User: Which surface of the target, a nicotinamide-nucleotide amidohydrolase family protein from Pseudomonadota, does this 87-residue minibinder cover? Here are the starting sequences.
Target: MTFDTRDLARQLGAELLQRHWRVGTAESCTGGMVAAAVTDIAGSSGWFDEGLVTYANSSKERLLQVSATLLSQYGAVSQPVVEAMVAGVLARGADLALATSGVAGPDGGTADKPVGTVWFAWGSTRGIHSEVQYFSGDRQAVRDQATIHALQGALEHLSKSTV
Starting binder: GRREKIEAFFSYILSLLKKNEESGREFTSEDMHEVVEKFSGKFDDKELIRAEAYFIAKLKELKFSRDFRLRFYRVFQEVIDERKLRR

The two are predicted to dock like this:
Amino acid sequence: MTFDTRDLARQLGAELLQRHWRVGTAESCTGGMVAAAVTDIAGSSGWFDEGLVTYANSSKERLLQVSATLLSQYGAVSQPVVEAMVAGVLARGADLALATSGVAGPDGGTADKPVGTVWFAWGSTRGIHSEVQYFSGDRQAVRDQATIHALQGALEHLSKSTV
Amino acid sequence: GRREKIEAFFSYILSLLKKNEESGREFTSEDMHEVVEKFSGKFDDKELIRAEAYFIAKLKELKFSRDFRLRFYRVFQEVIDERKLRR
Repeated sequence: MTFDTRDLARQLGAELLQRHWRVGTAESCTGGMVAAAVTDIAGSSGWFDEGLVTYANSSKERLLQVSATLLSQYGAVSQPVVEAMVAGVLARGADLALATSGVAGPDGGTADKPVGTVWFAWGSTRGIHSEVQYFSGDRQAVRDQATIHALQGALEHLSKSTV
Repeated sequence: GRREKIEAFFSYILSLLKKNEESGREFTSEDMHEVVEKFSGKFDDKELIRAEAYFIAKLKELKFSRDFRLRFYRVFQEVIDERKLRR
């Protein structure tokens, strides 16, 4: 875990403890790296609920009840699917949900979704936000950047009034 | 706006849950399906997914059980699937 990810995870924990909230994660391309960054912080059991690595489409269906129709129509690396992953994490009991789904490479890219494409979503009673990022570098660089971005987005979701 | 539509839909669901509680009747998965299907036509796909996420989070905030929230979530997914097949 880099200094930036440890610092971001510590900040996230402080924000969640203030709200008496727990975060849950659903990770595809990041492979559990977000959950690892969170659990590296001592005391994270007080603000971390669970981390699911829903790598295969069938895992997204079984663990999060993501619609098979959404997966077939839009693909796993898409706005509707990553937002549905968040809905599933919230349904399981998290107060803040965060989801990642992307193409880390070196293979698996298409013209529409090149290597480095990662969709993110964050959700809570404040609403749901999603975005796509196009990271450069090799597989590990994409996964590292996605992990940082997921934590940053969680903080942004919590830190600003939506009104 | 979009937020107002989602909140109105949730308020309607809460009113039905209150009526069932007062009558002593269980709010079944079939009841949930009817309500969600009835209102689903007011939302495009993205709005419906966001409404779902909002509702699940609000139900937890209001202390509804995990089993109830999961049943409600599954109904949303069923409605989404049915809607896509009709297109």

Model: It covers a mostly helical face. The target's L70, P80, A84, A87, L90 and A91 form a greasy strip, with E83 beside it, D95 and exposed backbone at G93 and A94 near one end, and a polar loop around Q65 and S67. The binder lays two helices here. Helix 3 includes I49, R50, A53, I56 and K60; helix 4 includes R66, L70, Y73, Q77 and D81. The structures and binding effects discussed here are all computed, and no experiment has tested them.

User: Good or bad for binding: G1S/K46L?

Model: Predicted good, by a plain margin, so both mutations enter the running best. K46, on helix 3, only grazes the target's Q79 and E83, whereas L46 settles against both. Closer contact from a greasy side chain may be what helps. Residue 1 lies in a loop away from the target before and after, but the round doesn't test the two mutations separately.

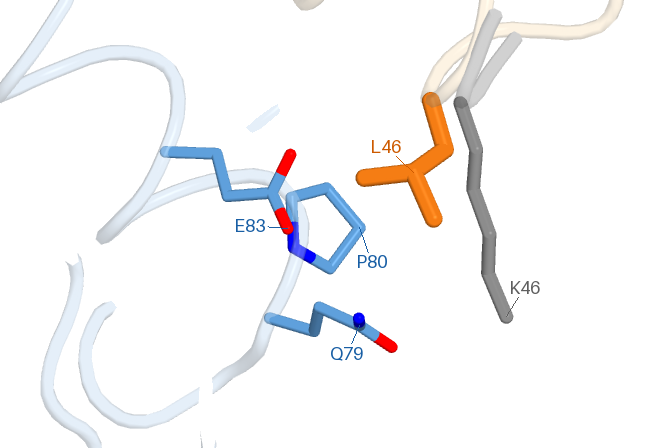
K46L in close-up, with the old side chain in gray, the new one in orange and the target's Q79, P80 and E83 in blue. Dashes in these pictures mark polar contacts in a single prediction; the text goes by what most predictions agree on, which may be fewer bonds.

User: Label the Y73L/Q77L/D81N variant as gain, loss, or neutral with respect to binding.

Model: Neutral, by prediction; the running best stays. All three sit on helix 4. Y73 hydrogen-bonds to the backbone of the target's L64 and lies against Q65, A87 and A91; L73 loses the bond but keeps those three neighbours. Q77 gives up a bond to the S67 backbone, though L77 still touches S67. N81 keeps D81's bonds to S67 and T69. The retained contacts may offset the lost bonds.

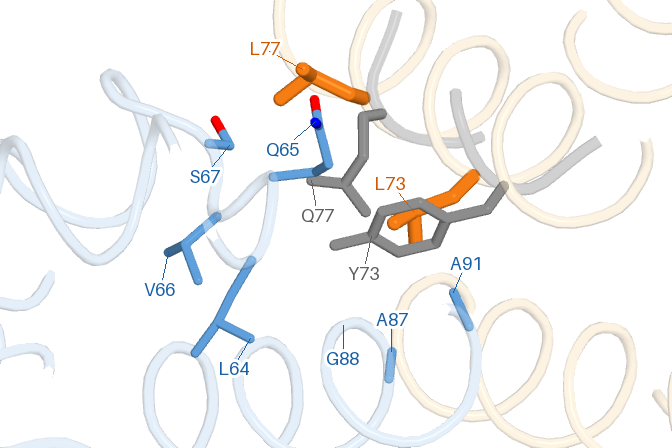
Y73L and Q77L beside the target's L64, Q65, V66, S67, A87, G88 and A91.

User: If D45N/L46V/R66K were made, would you call the result a stronger or weaker binder?

Model: Weaker, and by a large predicted margin, so none is kept. On helix 3, D45 touches the target's L70 and hydrogen-bonds to Y74; N45 is left with only a faint contact with Y74. V46, shorter than leucine, loses most of its hold on Q79 and E83. On helix 4, K66 actually gains a bond to the R92 backbone. The losses at 45 and 46 are the likelier cause, but the round can't divide the blame.

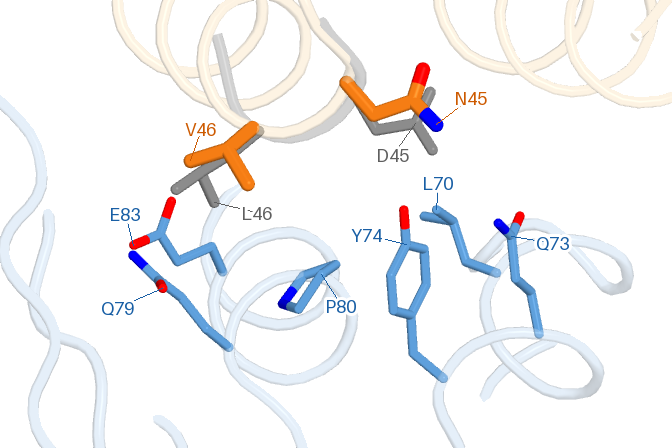
D45N and L46V, with the target's L70, Q73, Y74, Q79, P80 and E83.

User: Good or bad for binding: D45Y/L46K/K84R?

Model: Bad, with a large predicted drop; the running best is unchanged. Y45 lies against the target's Y74 but loses aspartate's hydrogen bond to it and the contact with L70. K46 gains a bond to Q79 while giving up leucine's packing there and at E83. R84, in the loop after helix 4, still touches T69 but drops lysine's bond to Q73. New polar or aromatic contacts don't seem to make up for what is lost, though no single mutation can be blamed.

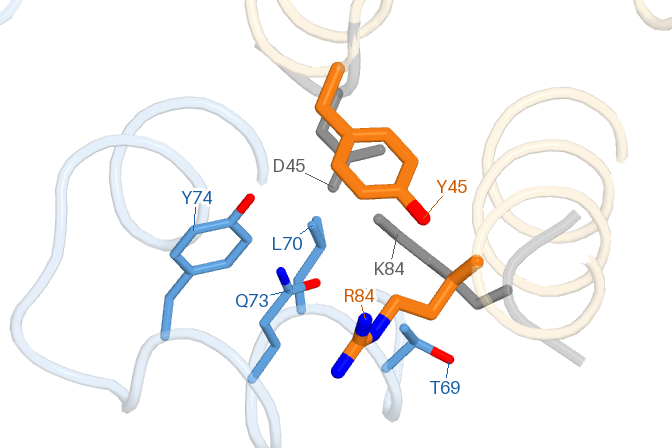
D45Y and K84R near the target's T69, L70, Q73 and Y74.

User: Label the K60L variant as gain, loss, or neutral with respect to binding.

Model: A predicted loss, plain rather than large, and this time one mutation accounts for it. K60, on helix 3, forms a salt bridge with the target's D95 and rests on G93. L60 still reaches G93 but has no charge to pair with D95, which probably explains the drop. K60 stays.

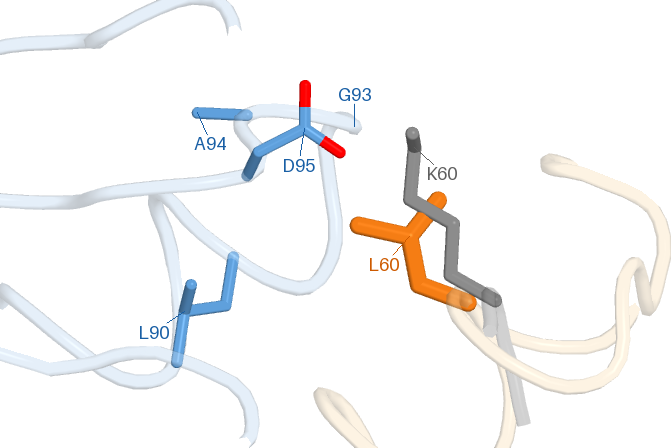
K60L, with the target's L90, G93, A94 and D95.

User: If R50T/A53M/R74K were made, would you call the result a stronger or weaker binder?

Model: Much weaker, according to the prediction, and the model no longer places the binder reliably. The running best holds. On helix 3, R50 has a salt bridge with the target's E83 and contact with I128, while A53 sits against A87 and I128. R74, on helix 4, is only marginally near Q65. Threonine is short and uncharged, so losing the pairing with E83 is a plausible cause. The larger methionine could also contribute; the round doesn't separate them.

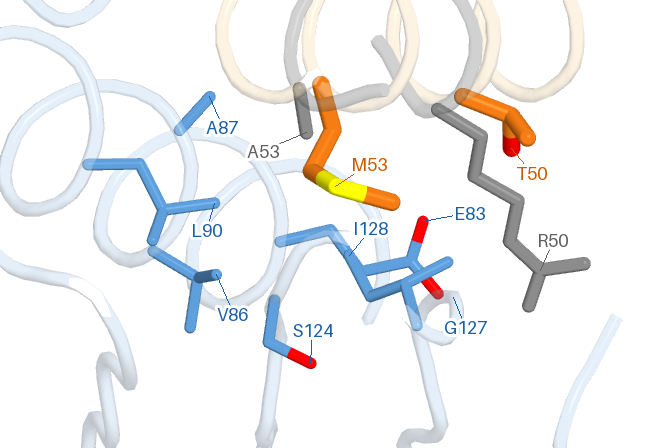
R50T and A53M, with the target's E83, V86, A87, L90, S124, G127 and I128.

User: Good or bad for binding: I49V/K84R?

Model: Predicted bad, by a plain margin, so neither is adopted. I49, on helix 3, touches the target's L70, P80, E83 and A84; the smaller V49 keeps only E83 and A84. R84 swaps lysine's bond to Q73 for bonds to S72 and the T69 backbone. Since the variant falls despite those bonds, the thinner greasy contact at 49 is a reasonable suspect, not a proven one.

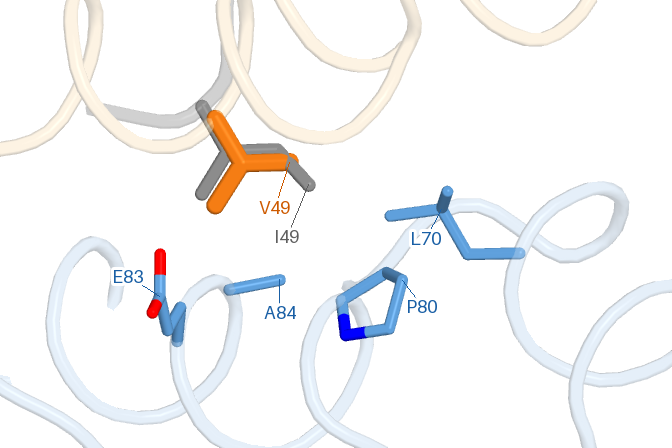
I49V against the target's L70, P80, E83 and A84.

User: Label the A53V variant as gain, loss, or neutral with respect to binding.

Model: A plain predicted gain, from a single mutation. V53 joins S1 and L46 in the running best. Alanine and valine at this helix 3 position touch the same target residues, A87 and I128, but valine offers more greasy surface, which probably suits these neighbours. Helix 4 shifts its contacts too: R66 and L70 now reach the target's R92, while Q77 leaves Q65.

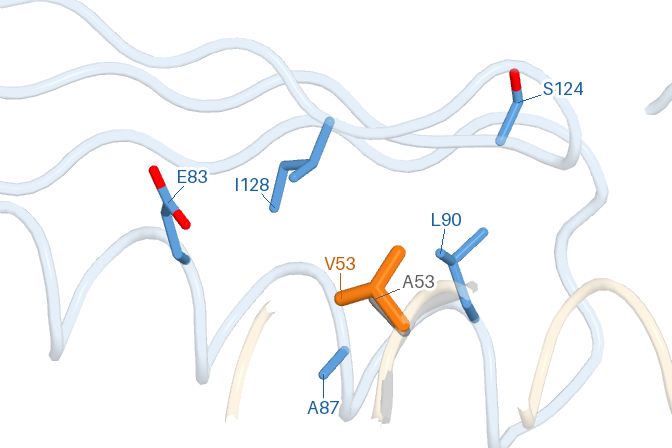
A53V among the target's E83, A87, L90, S124 and I128.

User: If E52M/K84A were made, would you call the result a stronger or weaker binder?

Model: Neither; the prediction is comparable to before, and the running best stays. E52 on helix 3 and M52 both lie against the target's A87. In the loop, A84 still touches T69 as K84 does. Keeping those main contacts fits the flat result, which gives no sign that lysine's charge is needed at 84.

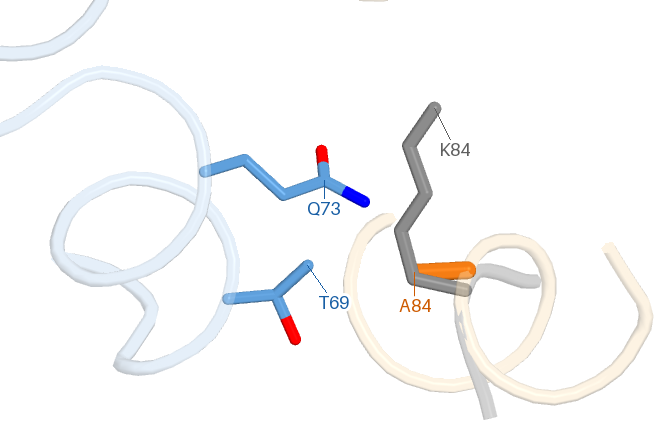
K84A, with the target's T69 and Q73.

User: Good or bad for binding: Y73G/I80M/L85F?

Model: Good, with a large predicted improvement, and all three enter the running best. The contacts don't explain it well. On helix 4, G73 gives up nearly everything Y73 has: bonds to the backbone of the target's L64 and A84, and contacts with L64, A87, G88 and A91. M80 keeps isoleucine's contacts with S67 and L70, and residue 85 stays clear of the target. Elsewhere, R69 gains a bond to the A91 backbone, and Q77 trades its bond at S67 for one at the E61 backbone. Which mutation matters most is unknown.

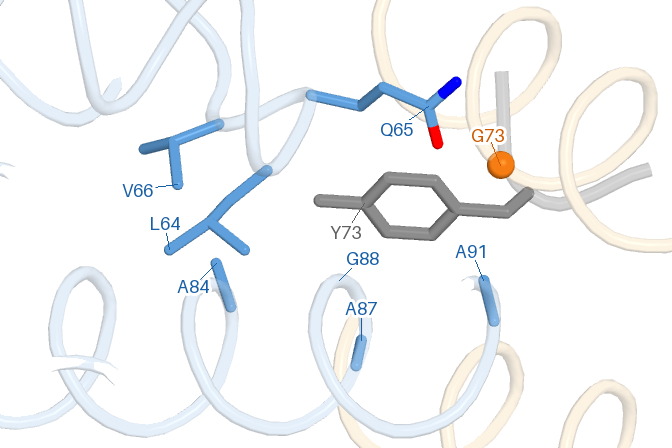
Y73G, with the target's L64, Q65, V66, A84, A87, G88 and A91.

User: Label the K18E/R66Q variant as gain, loss, or neutral with respect to binding.

Model: Neutral, as predicted, so the running best keeps K18 and R66. Residue 18, on helix 1, is away from the target either way. On helix 4, R66 bonds to the backbone of the target's R92 and touches that residue, but also puts two positive charges close together. Q66 removes that clash of charge and keeps both contacts, without a visible benefit.

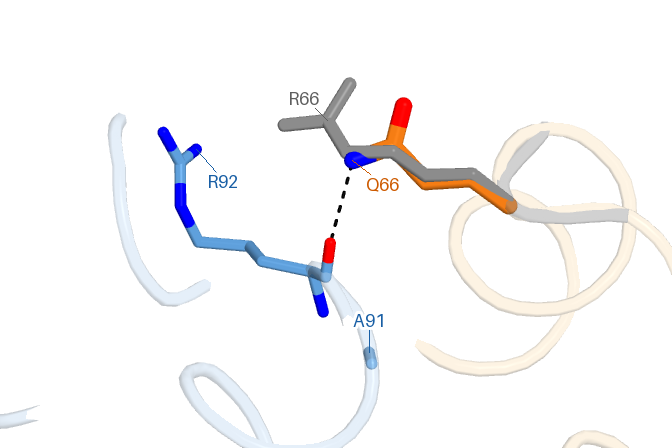
R66Q next to the target's A91 and R92.

User: If E52M/G73V were made, would you call the result a stronger or weaker binder?

Model: Weaker, by a plain predicted margin; neither is kept. M52 touches the target's A87 just as E52 does, and V73 sits more firmly on Q65 than G73 does. The losses are nearby: Q77 no longer bonds to the backbone of E61 and V66. That may cost more than K60's new bonds to the G93 and A94 backbone return, but the pair isn't separated here.

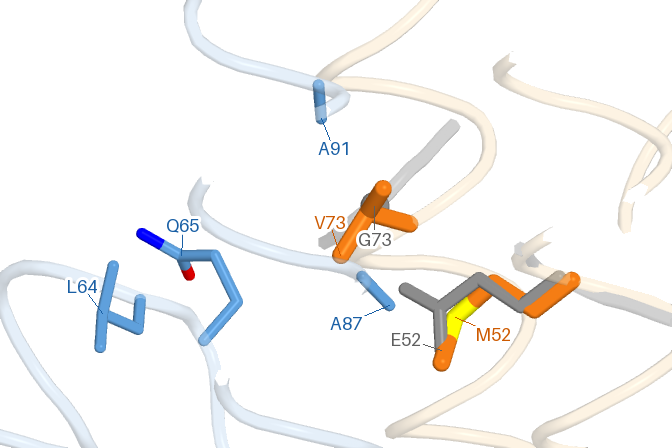
E52M and G73V, with the target's L64, Q65, A87 and A91.

User: Good or bad for binding: E52M/K58Q/L70I?

Model: Predicted bad, plainly so, and the running best stands. On helix 4, the binder's L70 touches the target's A91 and R92, and its backbone bonds to Q65. I70 keeps the two contacts but not the backbone bond, one possible reason for the drop. On helix 3, M52 again matches E52's contact with A87, and residue 58 has no lasting contact in either form. The three effects remain entangled.

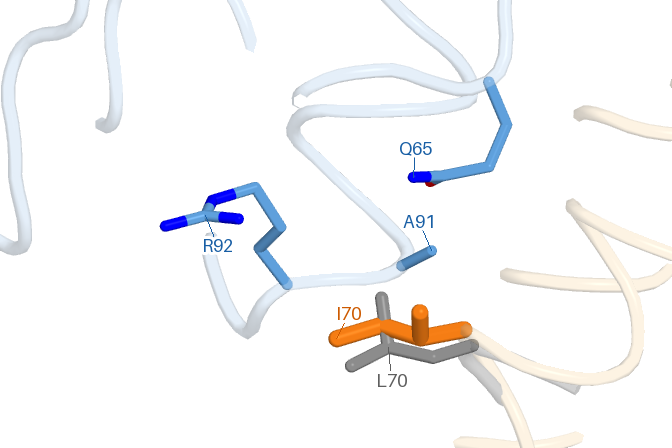
L70I on the binder, beside the target's Q65, A91 and R92.

User: Label the K58Q/G73V variant as gain, loss, or neutral with respect to binding.

Model: Neutral in the prediction, so the running best doesn't move. V73 adds contact with the target's Q65 and A91, where G73 only brushes Q65, yet no gain follows. Residue 58 remains off the target. G73V therefore needn't be harmful in itself, which casts some suspicion on E52M in the earlier pairing, without proving it.

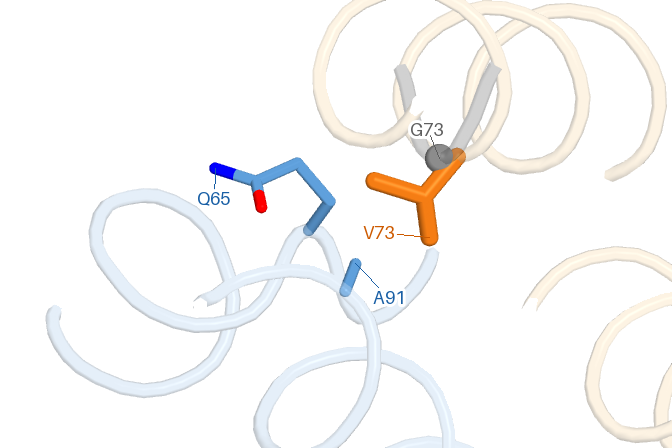
G73V, with the target's Q65 and A91.

User: If I49R/R69E/L70S were made, would you call the result a stronger or weaker binder?

Model: Far weaker, by prediction, with no dependable placement on the target. All three are rejected. I49 nestles among the target's L70, P80, E83 and A84, a largely greasy setting that poorly suits a long, charged arginine. On helix 4, R69 bonds to the A91 backbone, and E69 reverses its charge; S70 replaces a greasy leucine with a small polar residue. Any of these could hurt, and their shares can't be told apart.

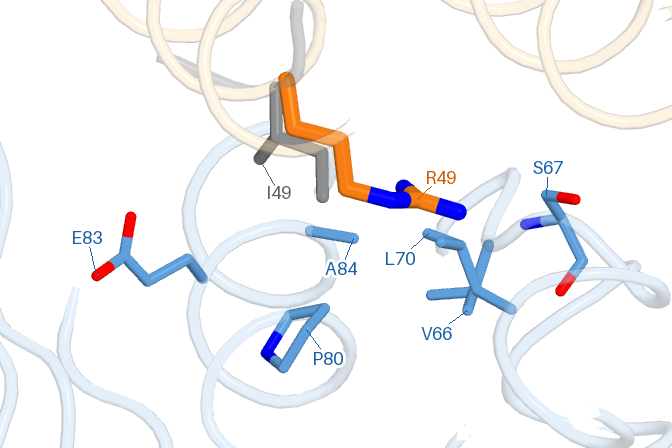
I49R laid onto the earlier design's pose, with the target's V66, S67, L70, P80, E83 and A84.

User: Good or bad for binding: K58Q?

Model: Neither good nor bad, the prediction says, and K58 stays in the running best. K58 has no lasting contact with the target, and Q58 only skims T125. With so little at stake in either form, a flat result makes sense.

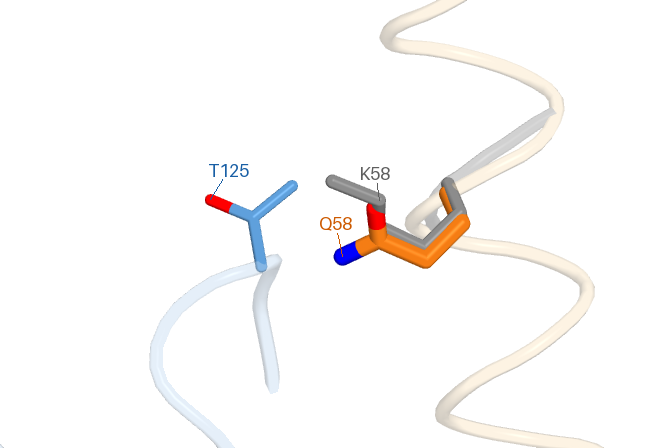
K58Q near the target's T125.

User: Label the R66Q variant as gain, loss, or neutral with respect to binding.

Model: Neutral again by prediction, now with the mutation alone; R66 is retained. Q66 keeps the bond to the backbone of the target's R92 and the contact with that residue. Easing the repulsion between like charges seems to bring little here.

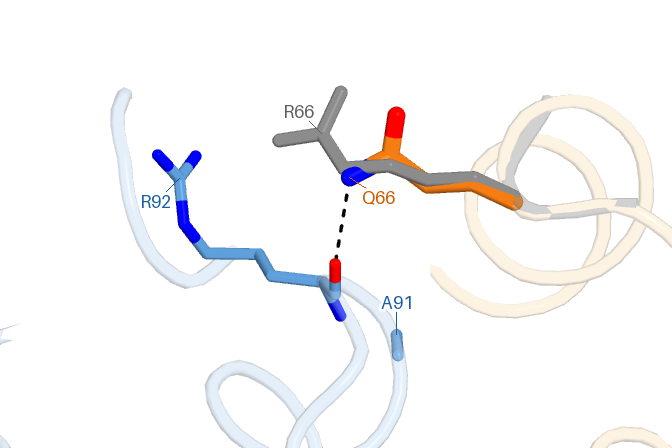
R66Q, with the target's A91 and R92.

User: Which design is best overall, and how does it compare with the start?

Model: It is the running best carrying G1S/K46L/A53V/Y73G/I80M/L85F, predicted to bind far better than the starting design.
Final binder: SRREKIEAFFSYILSLLKKNEESGREFTSEDMHEVVEKFSGKFDDLELIRAEVYFIAKLKELKFSRDFRLRFGRVFQEVMDERKFRR

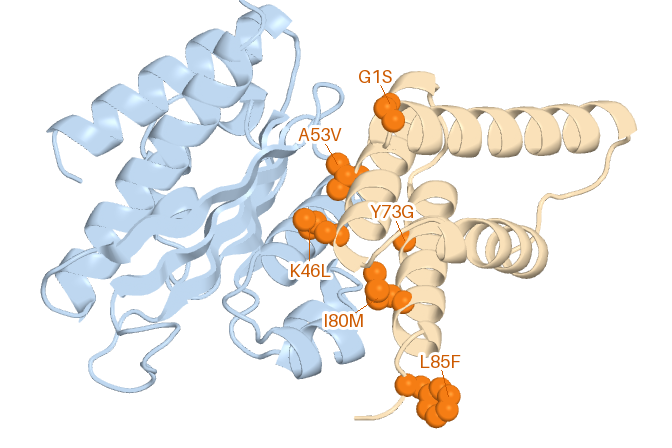
The whole complex, with the target in pale blue, the binder in pale orange and the side chains that differ from the start as orange spheres.

User: What does this target want from a binder?

Model: The predictions favor a helix 3 that is greasy in the middle and charged at chosen points. Valine at 53 and lysine at 60 have the clearest support, each from a mutation tested alone: valine meets the target's A87 and I128, and lysine pairs with D95. Leucine at 46 and isoleucine at 49 look well suited to the surface around Q79, P80, E83 and A84; shorter or charged replacements appear only in losing variants, always with other mutations. The same caution applies to keeping D45 near Y74 and R50 opposite E83.

On helix 4, leucine at 70 is the safer choice, since isoleucine and serine both appear in losing combinations. Position 73 doesn't need a bulky side chain: glycine belongs to the most improved set, though its own share is unknown. Positions 58 and 66 tolerate glutamine, so they offer little leverage. E52M is best avoided, as it is neutral once and twice part of a loss. Above all, avoid trading snug greasy contacts or well-placed charges for extra hydrogen bonds, which often fail to repay the cost in these models.